# Nanobody substitutions against hemolysin expression modulating protein

A lone tryptophan, the only one in the target chain, marked the largely helical site studied here on the bacterial hemolysin expression modulating protein. All complexes were modelled, and every binding outcome was predicted from them rather than measured.

Target sequence: MLKSPKAESNLREVYLLKFRKCSTTETLDKVFERILDKLNDEGGAINEITSLNGAYDHRRAEIYMKKIYDKIPASVWSLIPDDI

Starting nanobody (VHH): QVQLQESGGGLVQPGGSLRLSCAASGFYLGRALMSWVRQAPGEGREWVSYIVNARDFTYYADSVKGRFTIARDNVKNTLYLLMDSLKSDDTAVYYCARLQPEFDPSVSDDGNFVWGQGTQVTVSS

Predicted structure:
Amino acid sequence: MLKSPKAESNLREVYLLKFRKCSTTETLDKVFERILDKLNDEGGAINEITSLNGAYDHRRAEIYMKKIYDKIPASVWSLIPDDI
Amino acid sequence: QVQLQESGGGLVQPGGSLRLSCAASGFYLGRALMSWVRQAPGEGREWVSYIVNARDFTYYADSVKGRFTIARDNVKNTLYLLMDSLKSDDTAVYYCARLQPEFDPSVSDDGNFVWGQGTQVTVSS
Repeated sequence: MLKSPKAESNLREVYLLKFRKCSTTETLDKVFERILDKLNDEGGAINEITSLNGAYDHRRAEIYMKKIYDKIPASVWSLIPDDI
Repeated sequence: QVQLQESGGGLVQPGGSLRLSCAASGFYLGRALMSWVRQAPGEGREWVSYIVNARDFTYYADSVKGRFTIARDNVKNTLYLLMDSLKSDDTAVYYCARLQPEFDPSVSDDGNFVWGQGTQVTVSS
């Protein structure tokens, strides 16, 4: 039975630290796509995909806001352009 | 406000087809991790399919692989589940779910997703 797409906190943090080496969304998107393509090719577990996606969204917001967040407030999420 | 509204469920005969829709508001669907989850009477929830934003990476439960297709229309901000070759075992309430960008590993799965109201699919025997 397919498991819930629950992120794993340790793995999400590992991805976030990798993404924090990126200072532009262009670089971030390239790194994200590379990891995602690798996971797709290897049949990556859903928890890995969920963790990767969560870390990507978090870092994208940090780059746009030019701030590091432990937890991004809901009001900040409303400011992030959806299509960038 | 992030909201999800499912539609397209109904009664079909075995071997039939349905297309479920999930209209999204309050966020851009094409960036989100979106999923379909189903729950049959007296059973736990079963994750049916996922789609990831960047490359339309898709994932399917073995029970539906080859019969179901997840897709999205980013212009209409709508997620779809195309269901072919339906079986009685597919009878369930089908929910659309979006992974929260504020993921919290200390809460249950329900707390990390925004859920729609569900749409009933019934495959008559």

Residues are numbered sequentially along each chain, not by an antibody scheme. Every substitution was made in the binder and compared with the reference, the best design up to that point.

## CDR2 and position 99 of CDR3

Trial 1 made Y59M in CDR2, and computed binding stayed level. The tyrosine had only grazed target L2 and G44, whereas methionine rested against target I49. This hydrophobic contact brought no clear gain, and the starting design remained the reference.

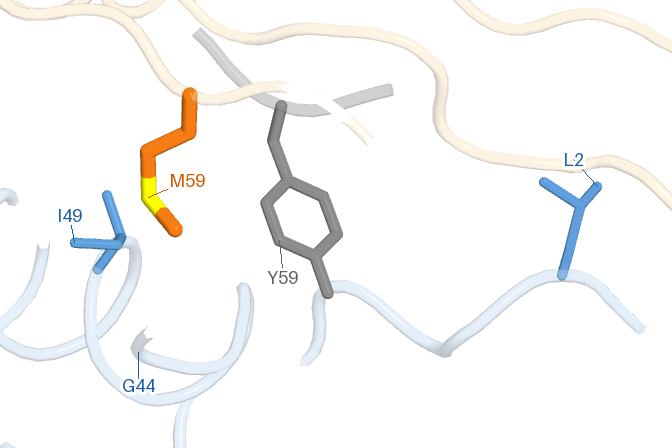
Y59M near target L2, G44 and I49, with the old side chain gray, the new one orange and target residues blue. These views use one predicted model apiece and draw its polar contacts as dashes; the text goes by what most predictions agree on, which may be fewer bonds.

Trial 2 paired N53L with F57Y in CDR2, a combination predicted to be harmless. Binder position 53 went from faint contact to nothing steady. Tyrosine kept the ring contacts with target L36 and N40, reached D37, and hydrogen-bonded to N40 and the L36 backbone in a shifted pose. The added bonds did not translate into an advantage, and neither substitution was kept.

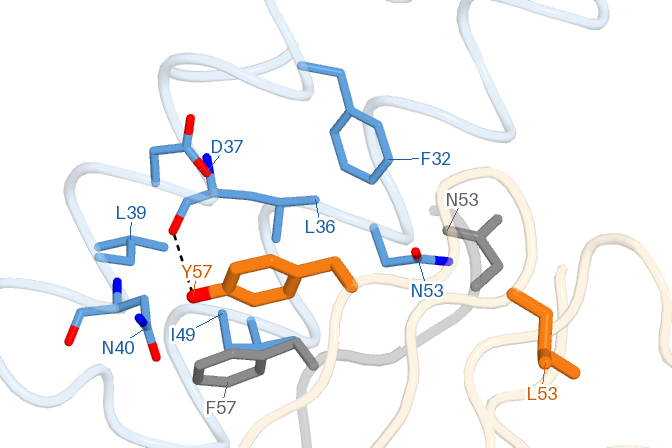
F57Y and N53L with target F32, L36, D37, N40 and N53.

In trial 3, L99T in CDR3 was predicted to be tolerated. The shorter threonine gave up most of leucine's packing against target T50, while binder N53 gained a hydrogen bond to target N53, which may have compensated. The reference was unchanged.

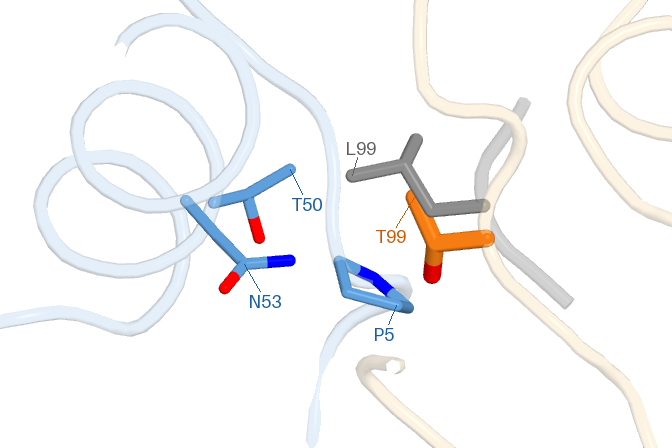
L99T with target P5, T50 and N53.

Trial 4 introduced A54R in CDR2 and left computed binding about the same. Alanine had brushed target F32 and E33, and arginine formed a salt bridge with target D29. Binder R31 meanwhile lost its hydrogen bond to target Y56, possibly cancelling the benefit. The arginine was not retained.

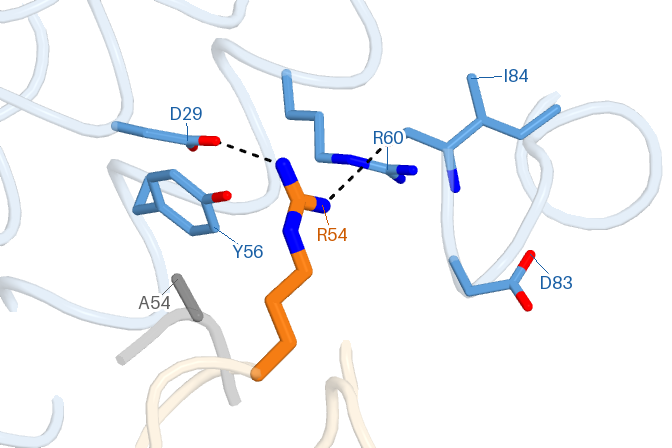
A54R with target D29, Y56 and R60.

Trial 5 combined F57K and L99F, which together were expected neither to help nor to hurt. Lysine exchanged packing against target L36 and N40 for contact with E33 and a salt bridge to D37. Phenylalanine at 99 extended beyond target T50 to N53 and G54. The pose moved, bringing binder D109 near the like-charged target E8, and the pair was set aside.

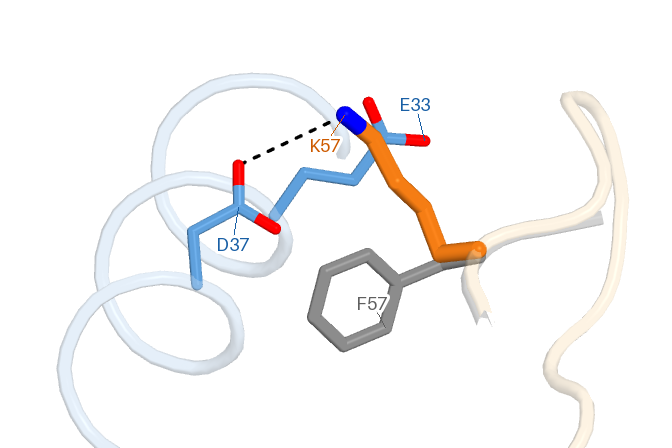
F57K with target E33 and D37.

Trial 6, V52Y in CDR2, was predicted to diminish binding. Valine had fitted against target L36 and I49, but the variant could not be placed reliably and was dropped. A tyrosine ring was probably too bulky for that hydrophobic space.

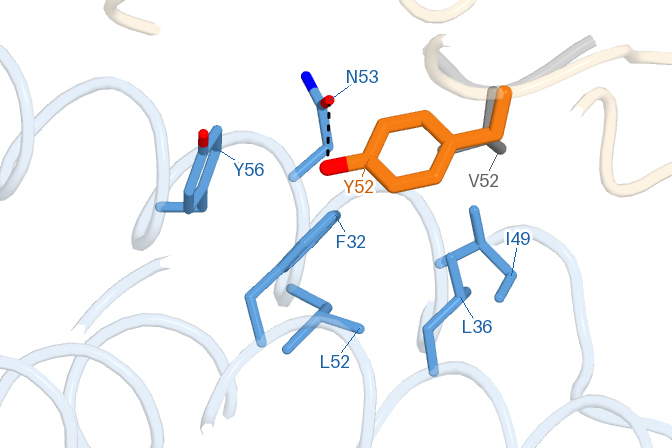
V52Y with target F32, L36, I49 and N53.

## The target's acidic patches

Trial 7 joined R55K in CDR2 to P101L in CDR3, with little change in computed binding. The salt bridge from position 55 moved from target E33 to D29, and lysine also hydrogen-bonded to the target I84 backbone. Leucine lost proline's contact with target W77, and in the altered pose CDR1 lost hydrogen bonds to target D82 and Y56. Gains and losses appeared to balance, and the reference stood.

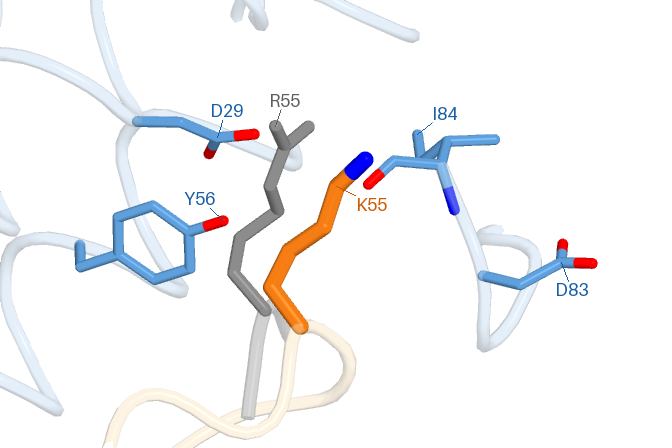
R55K with target D29, Y56, D83 and I84.

In trial 8, Y28Q in CDR1 and Y59T in CDR2 were jointly predicted to be tolerated. Position 28 lost its backbone hydrogen bond to target D82 and nearly all its packing against D82 and D83. Threonine settled against target L36 and N40 as the binder shifted, perhaps offsetting that loss. Neither was carried forward.

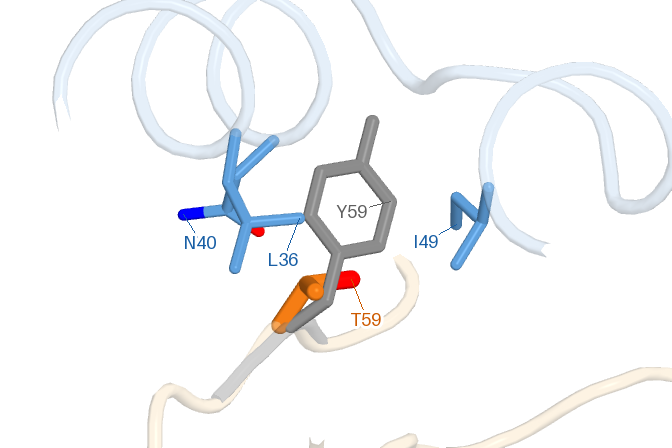
Y59T with target L36, N40 and I49.

## Around target I46 and T50

Trial 9 made Y50M in CDR2, and computed binding went up. Tyrosine had touched target L2, P5 and I46 and hydrogen-bonded to the K3 backbone; methionine kept only I46. The pose shifted, with binder framework residue W47 leaving target K3 and gaining I46, and binder F113 reaching target T50. The slimmer, flexible side chain may have let the binder seat more closely on this helix. This variant became the reference.

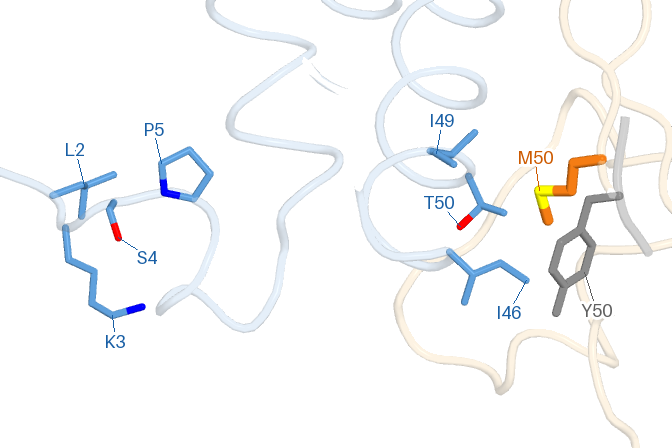
Y50M with target L2, K3, P5, I46 and T50.

Trial 10 added G30K in CDR1 and D109I in CDR3, a pair predicted to be advantageous. Position 30 had no lasting contact before or after. Aspartate 109 had skimmed target I46 and T50, whereas isoleucine lay against target N47, and binder E102 gained a hydrogen bond to target H58. Replacing a charge with nonpolar packing was a plausible contribution, although this trial could not separate the substitutions. Both entered the reference.

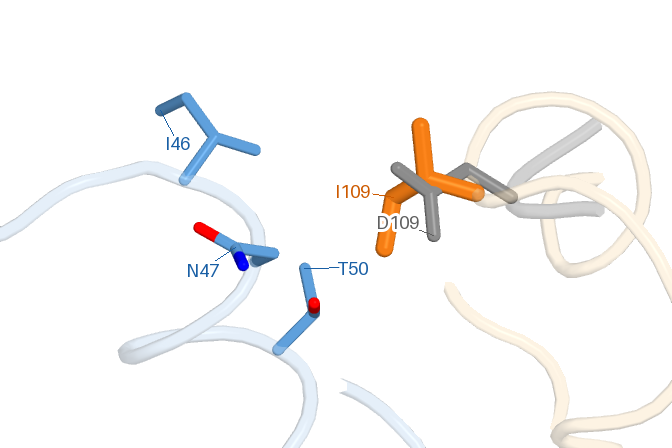
D109I with target I46, N47 and T50.

Trial 11, F113D in CDR3, was predicted to be severely damaging. The ring had covered target T50, and with aspartate no dependable complex emerged. A short carboxylate presumably removed that packing and was costly to shield from water. F113 stayed.

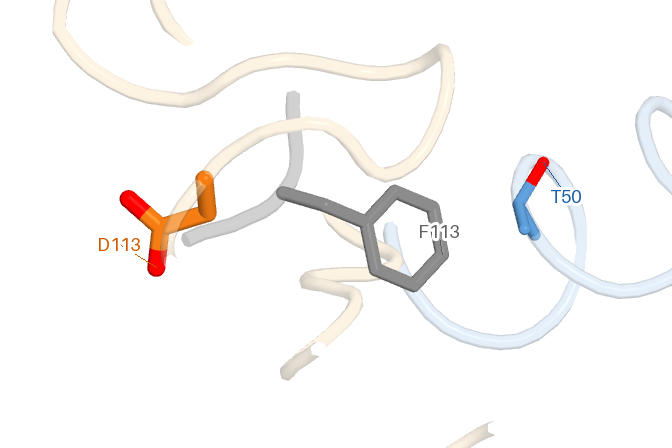
F113D with target T50.

## Around target N53 and the C-terminal tail

With L99H in trial 12, computed binding went down sharply. In this reference leucine spanned target T50 and N53, but histidine held only T50. Binder I109 and F113 also lost their respective contacts with target N47 and T50, suggesting that the polar ring disturbed neighbouring CDR3 packing. Leucine was retained.

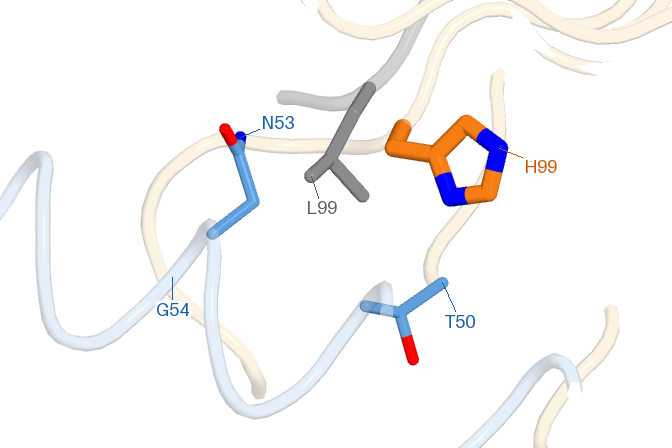
L99H with target T50, N53 and G54.

Trial 13 coupled R31F in CDR1 with L99V and was expected to hurt badly. Despite sitting near the positive target R60, arginine had lain along target D82 to I84 and hydrogen-bonded to their backbone. Phenylalanine could not donate such bonds, and valine had less reach than leucine. The variant gave no trustworthy pose and was discarded, with neither substitution separable as the cause.

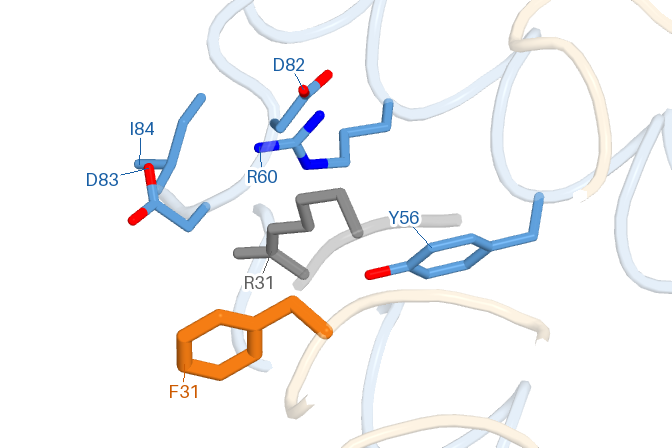
R31F with target Y56, R60, D82, D83 and I84.

In trial 14, L33H in CDR1 was predicted to be very harmful. Histidine preserved leucine's contact with target N53 and added a hydrogen bond to target D57. Elsewhere, binder F57 and E102 lost target D37 and H58, while binder R55 and T58 gained polar contacts. These exchanges did not explain so large a drop, though burying a polar ring may have been costly. The substitution was rejected.

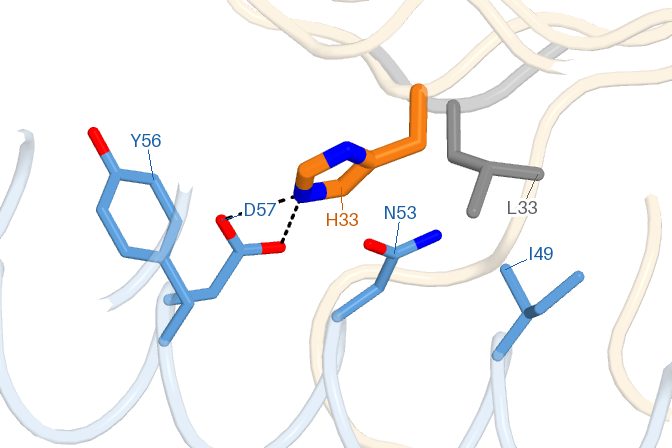
L33H with target I49, N53, Y56 and D57.

Trial 15, K30S, was predicted to be harmless. Neither side chain engaged the target steadily, and lysine remained in the reference. Its apparent dispensability pointed to D109I as the likelier contributor in trial 10.

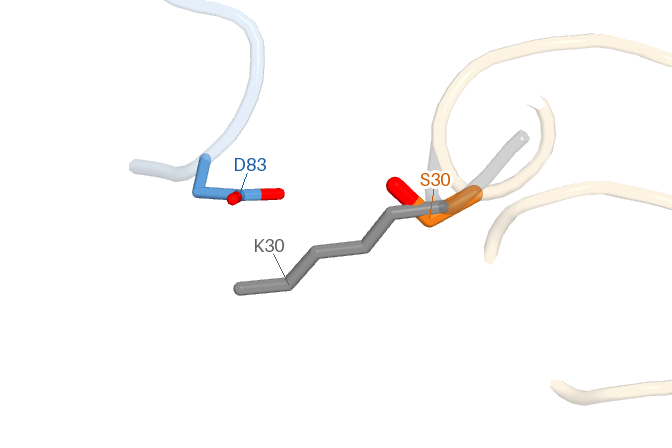
K30S with target D83.

## The helices facing CDR2 and CDR3

Trial 16 made F57L in CDR2 and F103S in CDR3, and computed binding went down. Leucine kept target L36 and reached E33 but lost D37 and N40. Serine scarcely met target R12, against which the ring had rested, and binder E102 lost its bond to target H58. Either loss of aromatic surface could have been responsible, and both phenylalanines stayed.

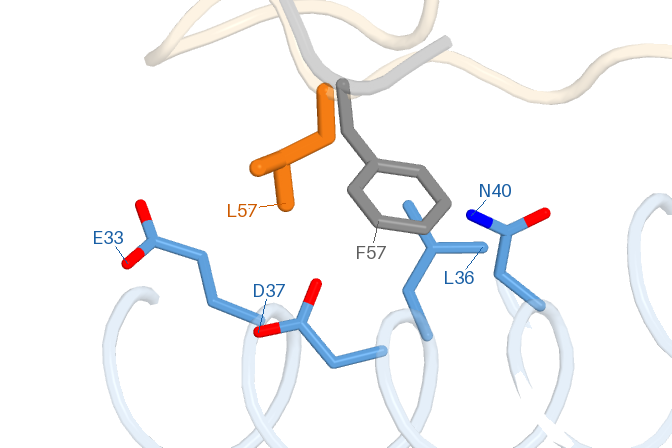
F57L with target E33, L36, D37 and N40.

In trial 17, L99I was predicted to diminish binding greatly. Isoleucine touched target T50 but not N53, the pose shifted, and binder R55 lost its salt bridge to target E33. Histidine had also lost target N53, so leucine's shape seemed to matter beyond its hydrophobicity, and it was kept. Threonine and, within a pair, phenylalanine had been tolerated in the starting design, where leucine did not yet pack against that asparagine.

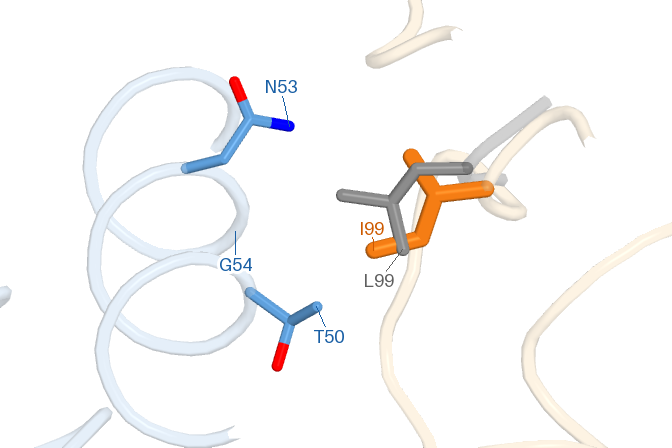
L99I with target T50, N53 and G54.

Trial 18, A54K in CDR2, was predicted to boost binding strongly. Alanine had rested on target F32, whereas lysine formed a salt bridge with target D29. Binder L33 gained target T50, binder N53 met target L36, and binder Y59 hydrogen-bonded to the L36 backbone, although binder V52 and E102 lost some contacts. Arginine had made the same bridge in trial 4 without benefit, so the gain probably depended on lysine's fit or on the intervening substitutions as well as on charge. A54K was carried forward.

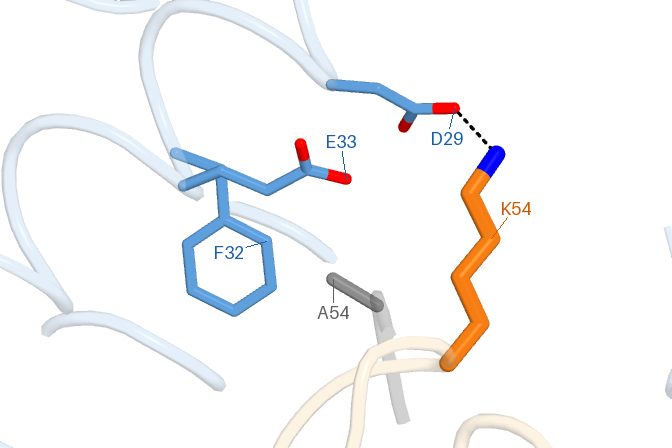
A54K with target D29, F32 and E33.

## The whole interface

The best design carried G30K, Y50M, A54K and D109I. Its predicted binding was far better than that of the start, and its interface was modelled with confidence.

Final sequence: QVQLQESGGGLVQPGGSLRLSCAASGFYLKRALMSWVRQAPGEGREWVSMIVNKRDFTYYADSVKGRFTIARDNVKNTLYLLMDSLKSDDTAVYYCARLQPEFDPSVSIDGNFVWGQGTQVTVSS

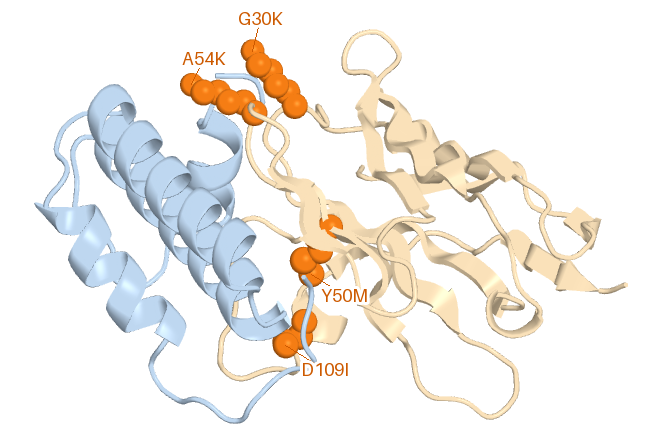
The final complex, with the target pale blue, the binder pale orange and side chains that differ from the start as orange spheres.

The predictions favored a closely fitted nonpolar surface over the target helix from I46 to G54, supplied by binder L33, W47, M50, L99, F103, I109 and F113. Within it they preferred methionine to tyrosine at 50 and, in the later references, leucine specifically at 99. On the neighbouring helix, they favored a compact V52 beside target L36, probably an aromatic residue at 57, and positive K54 and R55 opposite target D29 and E33. Binder Y28 and R31 held the target's tail, and P101 and E102 met target W77, although positions 28 and 101 tolerated change within pairs.

The models argued against bulk at binder position 52, histidine at 33 or 99, isoleucine at 99 and aspartate at 113. Less certainly, because the evidence came from paired substitutions, they also disfavored removing R31 or F103. An added hydrogen bond or salt bridge was not enough by itself to raise predicted binding, which appeared to depend on how well the surrounding side chains fitted.